The binder covered a largely helical surface of the addiction module antidote protein from Candidatus Erwinia dacicola, where exposed hydrophobic side chains lay between acidic and basic ones. All structures and binding effects described here were computed, and none was tested by experiment.

Target sequence: MTNKFNNQQEIVEYLNLQAESGYHRVLIAAIRTVVRDKGVDPVAREACMTIDEVGSTLSGKTEPSFSAILKITKALRLKLHFTIA

Starting 93-residue minibinder: MSKKDLELVKREVIKLPNSGGSLTYEIYRDKDGKLHVENVKFKEGKFSKRTRRLLRKMIKFFKRRVRNGGKDPSEPLEHLKMFFKAEDAKVNQ

Co-folded model of the target and the binder:
Amino acid sequence: MTNKFNNQQEIVEYLNLQAESGYHRVLIAAIRTVVRDKGVDPVAREACMTIDEVGSTLSGKTEPSFSAILKITKALRLKLHFTIA
Amino acid sequence: MSKKDLELVKREVIKLPNSGGSLTYEIYRDKDGKLHVENVKFKEGKFSKRTRRLLRKMIKFFKRRVRNGGKDPSEPLEHLKMFFKAEDAKVNQ
Repeated sequence: MTNKFNNQQEIVEYLNLQAESGYHRVLIAAIRTVVRDKGVDPVAREACMTIDEVGSTLSGKTEPSFSAILKITKALRLKLHFTIA
Repeated sequence: MSKKDLELVKREVIKLPNSGGSLTYEIYRDKDGKLHVENVKFKEGKFSKRTRRLLRKMIKFFKRRVRNGGKDPSEPLEHLKMFFKAEDAKVNQ
């Protein structure tokens, strides 16, 4: 109903651009946008997290654990991949 | 082209004091309630080569979403603005 992405490739491009910024708050906010687009409830279920845990992880008001971010990205069907800068 | 009955919802003008960068855009609503972004103007300013390259990529992504019509651009645009302002704060200091 809000920010629908056309496909998974658009999501990957979006997230990678925000990650390239080097500002963790920019990336966290971008992940939050994708989670809202896919639905918080199914993402939380797939990540084996409560809705409140997902919300607090992505709120921008706390420093999220890296493990929580990895659970969420995996639930979005994304893999982390490193390249030489 | 056929959507001349657009209602202006928001006009944003961002002018950055240190880099000279700027971003201007307008959001319109059509009779069906769908949002359109028009009159996008971007000046990348006196940033580093890396920062300018990344800004150009972000603007290209934003323009593609606008061109598809009906997509709400607000959150991606807020993220672009966060980066834009954060980099501007570093230019003179």

The binder's first helix ran along target E10, E13, Y14, L17, E20 and S21, while its second reached target Y23, R25, V26, A29, A30, T33 and R36. Each mutant carried binder substitutions made on the current lead, the best design so far, and was compared with it.

The first mutant, L80N, replaced a second-helix leucine that had no steady target contact. The calculation strongly disfavored it, and the complex could not be modeled with confidence. Lost interface contacts did not explain the result.

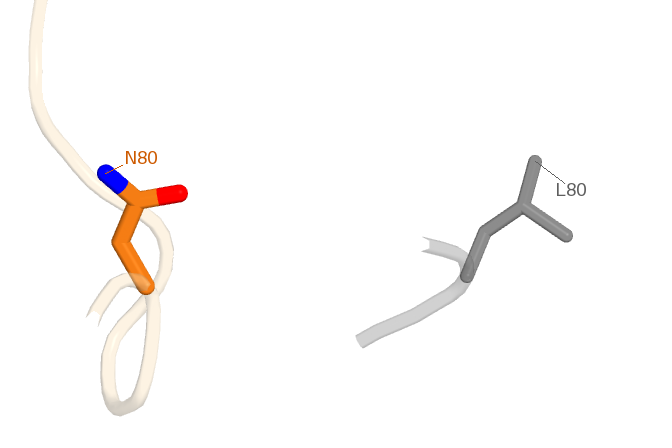
Binder L80N overlaid on the earlier pose, with no target residue near enough to draw; close-ups show old side chains in gray, new ones in orange and target residues in blue. These views use one predicted model apiece and draw its polar contacts as dashes; some don't hold up in repeat predictions, and the text doesn't count them.

L54Y enlarged a first-helix leucine that rested against target E20 and S21. This mutant was disfavored. The tyrosine kept both contacts, packed against target L17, and hydrogen-bonded to its backbone and to target Q18, while binder M58 also reached those two residues. The added contacts brought no predicted benefit, perhaps because the bulky ring was harder to accommodate.

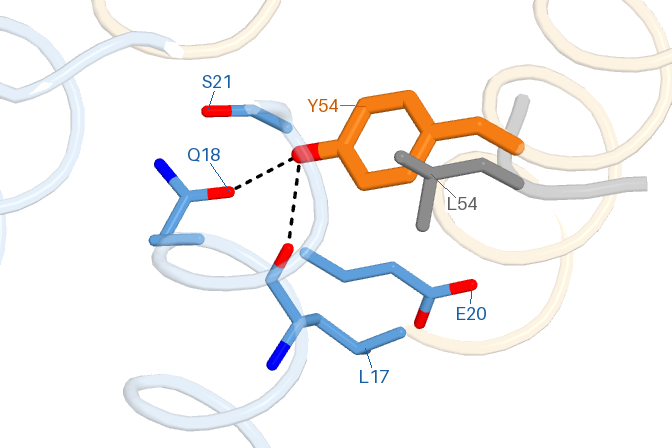
Binder L54Y with target L17, Q18, E20 and S21.

K57N and H79M altered one residue in each helix. The lysine had lain against target L17, and the histidine had hydrogen-bonded to target Y14 and packed against A29 and A30. The calculation disfavored the pair and found no reliable binding arrangement. Methionine could not reproduce histidine's hydrogen bonding and asparagine was shorter than lysine, so either might have been responsible.

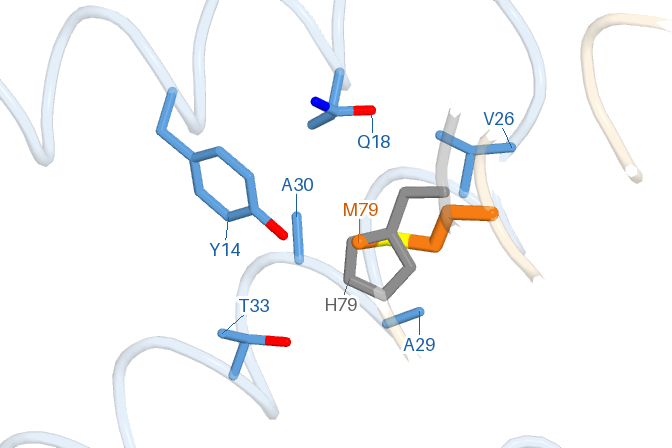
Binder H79M with target Y14, Q18, V26, A29, A30 and T33.

R64Y replaced a first-helix arginine that formed a salt bridge with target E13, and P73V changed a loop proline with no consistent target contact. Together they were strongly disfavored, and the binder's placement became uncertain. Losing a positive charge beside the acidic patch, or losing proline's restraint on the loop, could have contributed.

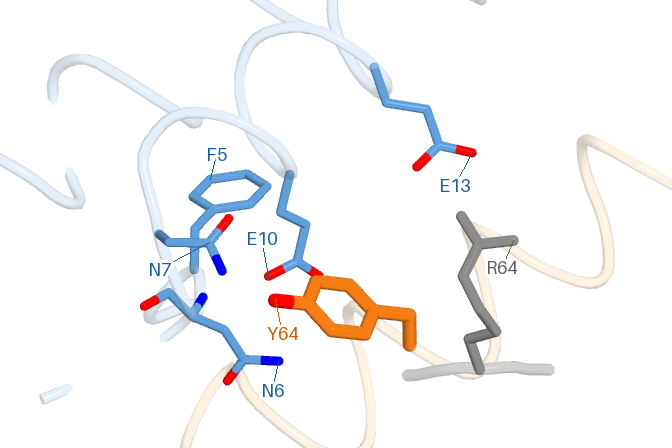
Binder R64Y overlaid on the earlier pose, with target F5, N6, N7, E10 and E13.

E75V and E87A removed two second-helix glutamates. The former had hydrogen-bonded to target T33 and paired with R36, and the latter had hydrogen-bonded to target Y23. The calculation was essentially indifferent, and the starting design remained the lead. In a shifted pose, V75 touched target K4, A87 had no steady partner, and binder H79 packed against target F5 and Y14 while losing its hydrogen bond. The new packing may have offset the lost polar interactions.

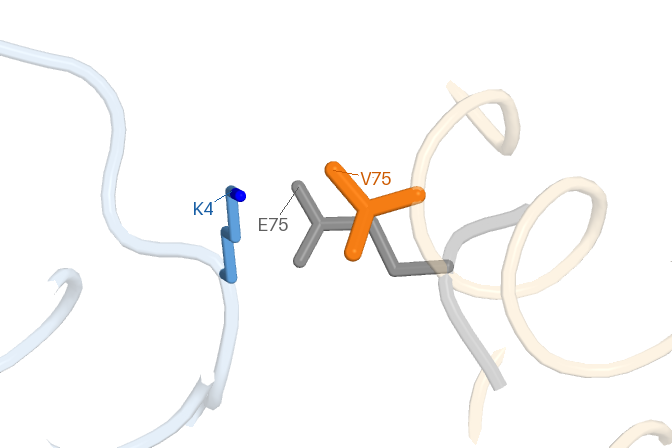
Binder E75V with target K4, the earlier binder overlaid on the new pose.

The next mutant combined Y25F, R65M and M82L. Binder Y25 lay in a strand away from the interface, R65 in the first helix formed a salt bridge with target E10, and M82 in the second packed against target R25 and V26. Favored by the calculation, this mutant became the current lead. F25 stayed clear of the target, M65 settled against target K4 and F5, and L82 added target Y23 to its partners. As the pose shifted, binder L54 and M58 met target L17 and binder R50 paired with target E20, while binder R64 moved from target E13 to E10. Broader nonpolar packing plausibly helped, although no substitution could be credited alone.

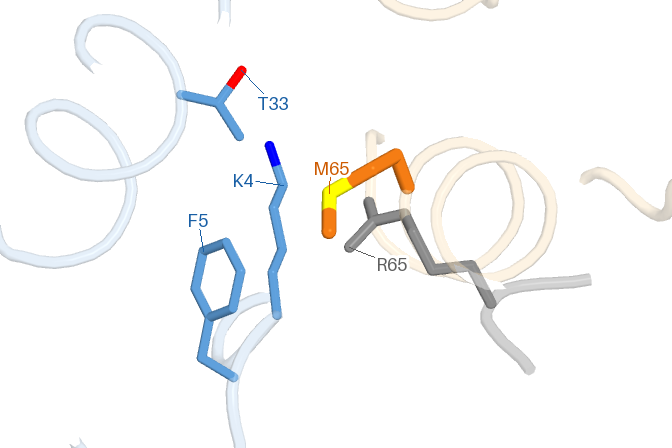
Binder R65M with target K4, F5 and T33, the earlier binder overlaid on the new pose.

F83M replaced a second-helix phenylalanine that now sat against target L17, Q18 and V26. The calculation strongly disfavored the substitution, and no dependable model of the complex emerged. Methionine was also hydrophobic, which suggested that this site needed the breadth and rigidity of the ring.

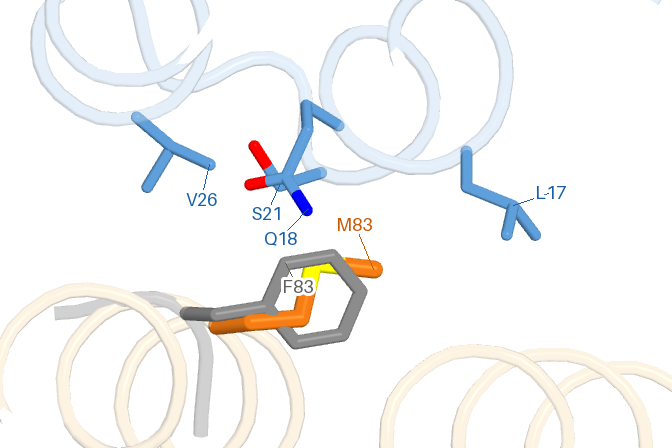
Binder F83M with target L17, Q18, S21 and V26.

K57F and M58W placed aromatic rings at two positions touching target L17. They were accompanied by H79E, at a histidine that now hydrogen-bonded to target Q18 and the V26 backbone while packing against A29 and A30. The combination was strongly disfavored and yielded no trustworthy pose. The rings may have crowded the interface, and glutamate would have brought a charge against small nonpolar side chains.

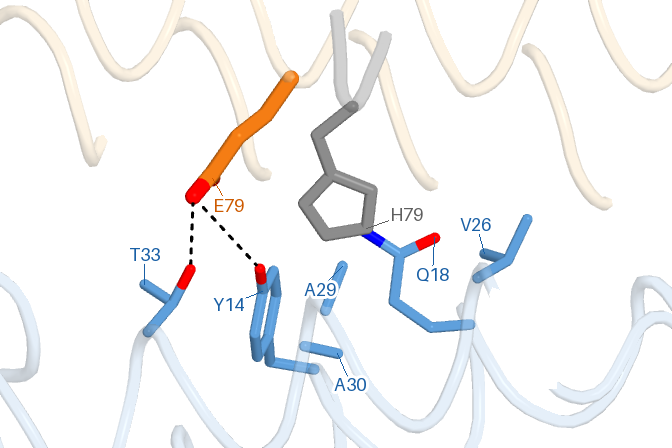
Binder H79E with target Y14, Q18, V26, A29, A30 and T33.

F61Y, R64K and H79Q were chemically milder. The first-helix phenylalanine had covered target E10, Y14 and L17, the arginine had paired with target E10, and the histidine had bridged target Q18 and the region around V26. The calculation disfavored this mutant. All three new residues kept their predecessors' partners, and Q79 added a hydrogen bond to the target A30 backbone, but binder L82 lost target Y23 and R25. That loss may have mattered, though the contacts gave no clear explanation.

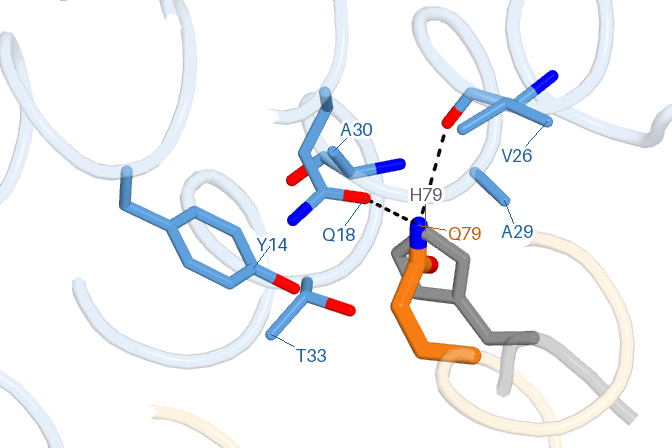
Binder H79Q with target Y14, Q18, V26, A29, A30 and T33.

M65D exchanged the methionine lying against target K4 and F5 for a short acid. It was strongly disfavored, with no confidently placed binder. Aspartate probably could not cover the phenylalanine ring, and the nearby target E10 may have repelled it.

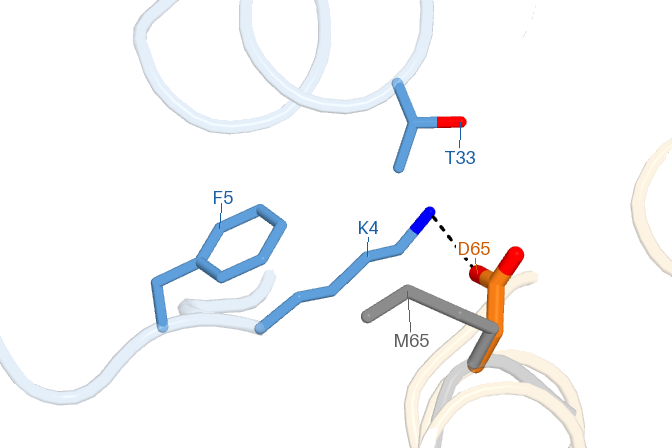
Binder M65D with target K4, F5 and T33.

R50I, E75R and A86S were introduced together. The first-helix arginine had paired with target E20, the glutamate with target R32 and R36, and the alanine had touched target Y23. The calculation strongly disfavored the set. S86 retained its contact, but I50 had no steady partner and R75 brought a positive charge close to both target arginines. Since valine at position 75 had been tolerated alongside E87A, repulsion seemed a likelier cause there than the loss of glutamate alone, and the missing E20 salt bridge may have added to the cost.

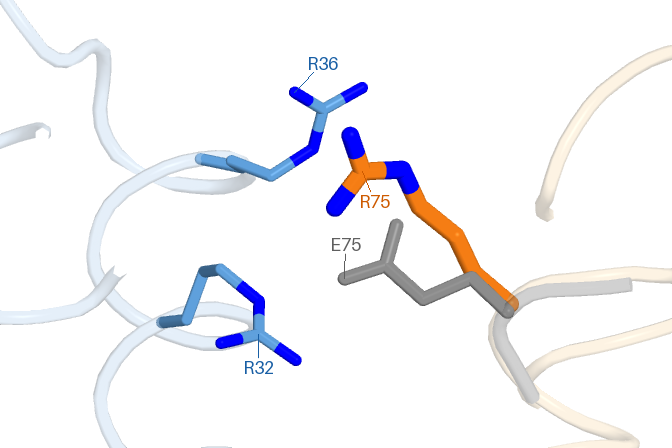
Binder E75R with target R32 and R36.

F61W enlarged the ring covering target E10, Y14 and L17, while M65R restored the original arginine in place of the methionine against target K4 and F5. This pair was strongly disfavored. W61 reached target F5 but left L17, which binder M58 also lost, and R65 turned toward target N3 and T33, hydrogen-bonding to the latter. Poorer coverage of L17 was a plausible cause.

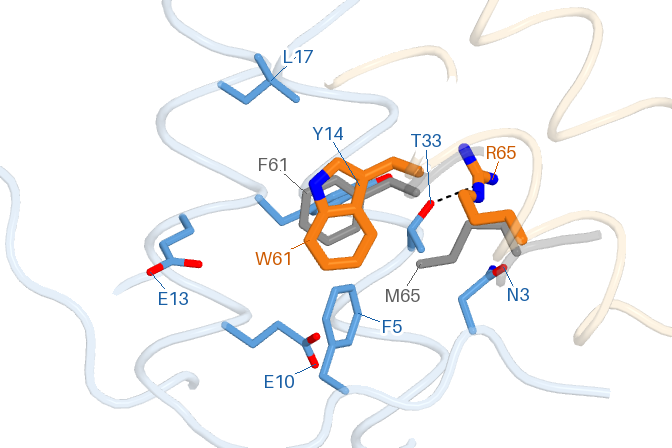
Binder F61W and M65R with target N3, F5, E10, E13, Y14, L17 and T33.

M1S changed the binder's N-terminal residue, which had no lasting target contact. It was neither favored nor disfavored and was not retained. The serine also stayed off the interface, and a new contact between binder E87 and target S21 made no evident difference.

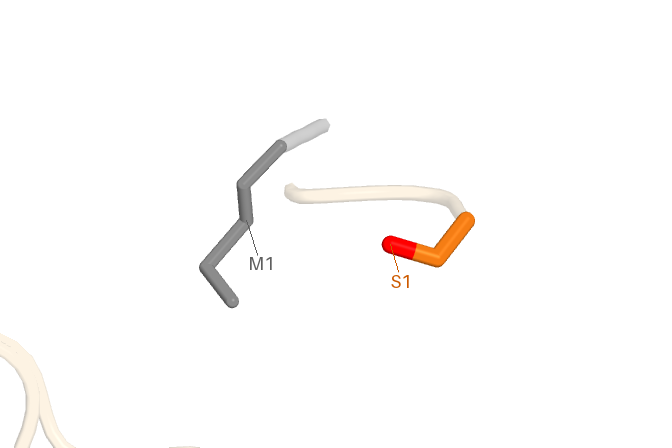
Binder M1S, the earlier binder overlaid on the new pose, with no target residue near enough to draw.

E87M replaced a glutamate that only grazed target E20 and S21 in the current lead. The calculation strongly favored this mutant, which became the new lead. The methionine packed against target S21, as binder F83 now did too, and binder M58 gained target Q18. Removing an acid near E20 may have relieved repulsion, while the long nonpolar side chain probably supplied packing that the earlier alanine could not.

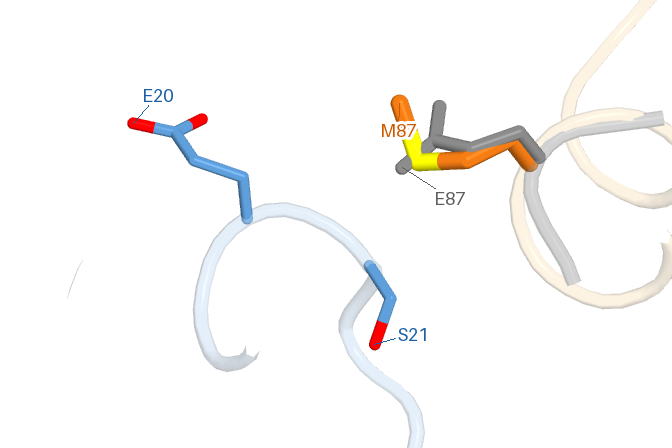
Binder E87M with target E20 and S21.

N68S shortened a first-helix asparagine that brushed target N3 and K4, and L80N again replaced the leucine lacking steady target contact. The pair was favored, and both were carried forward in the new lead. S68 only skimmed target K4 and N80 remained off the interface, so the contacts did not account for the gain. Because L80N alone had been strongly disfavored in the starting design, its effect appeared to depend on the surrounding sequence.

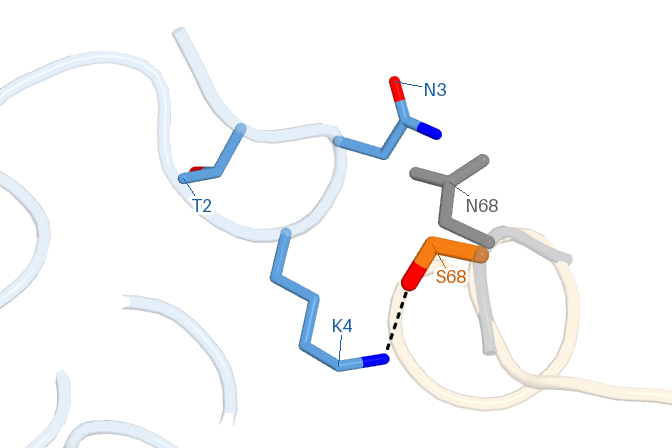
Binder N68S with target T2, N3 and K4.

L54R, F83L and K90T affected both helices. The leucine had touched target L17 and E20, the phenylalanine had spanned target L17, Q18, S21 and V26, and the lysine had hydrogen-bonded to the target E20 backbone. The mutant was strongly disfavored by the calculation. R54 gained a salt bridge with target E20, but L83 lost L17 and S21, and T90 traded the hydrogen bond for packing against S21. Reduced coverage at position 83 was consistent with the F83M result, although it was not isolated here.

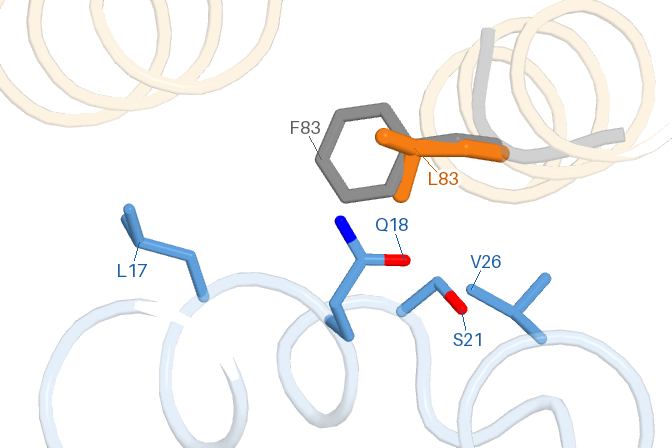
Binder F83L with target L17, Q18, S21 and V26.

L54M, K57H and A86Q replaced, respectively, the leucine against target L17 and E20, a lysine that now both touched target L17 and paired with E13, and the alanine against target Y23. The calculation strongly disfavored them as a group. All three kept their packing partners, but H57 lacked the salt bridge. Histidine's shorter reach and usually neutral charge may explain part of the decline.

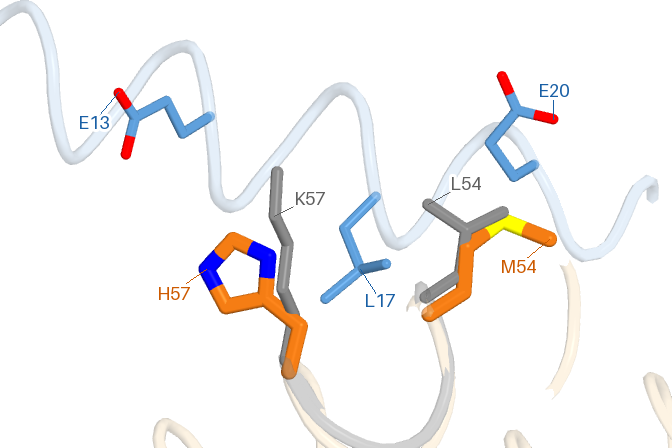
Binder L54M and K57H with target E13, L17 and E20.

The best design overall carried Y25F, R65M, N68S, L80N, M82L and E87M. It had a confidently modeled interface and was strongly favored over the starting design in predicted binding.

Final sequence: MSKKDLELVKREVIKLPNSGGSLTFEIYRDKDGKLHVENVKFKEGKFSKRTRRLLRKMIKFFKRMVRSGGKDPSEPLEHNKLFFKAMDAKVNQ

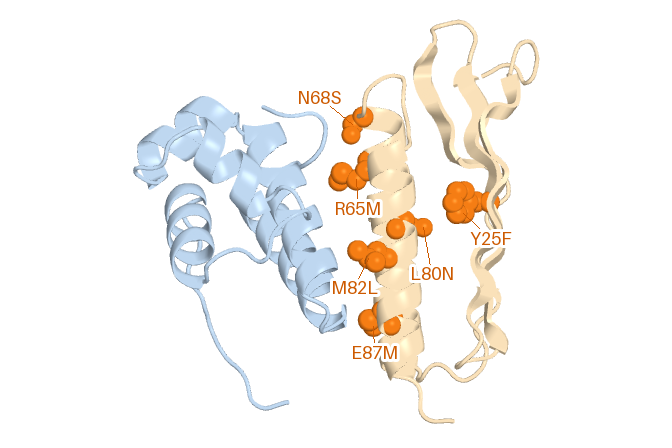
The final complex, with the target in pale blue, the binder in pale orange and side chains that differ from the start as orange spheres.

Overall, the predictions favored a closely fitted nonpolar core bordered by complementary charges. Binder L54, M58, F61 and F83 surrounded target L17, and L82 and A86 covered target Y23. The clearest preferences, from single substitutions, were phenylalanine over methionine at binder position 83, leucine over tyrosine at 54, methionine over aspartate at 65 against target K4 and F5, and methionine over glutamate at 87 beside target S21.

Evidence for the polar positions came from combined substitutions and was less certain. The favored arrangement placed basic binder residues R50, K57 and R64 opposite target E20, E13 and E10, and acidic E75 opposite target R32 and R36. Binder H79 hydrogen-bonded to target Q18 and the V26 backbone, and binder K90 to the target E20 backbone. The predictions argued against larger rings around target L17, less extensive side chains at binder position 83, acids at 65 or 87, and a positive charge facing the target's arginines.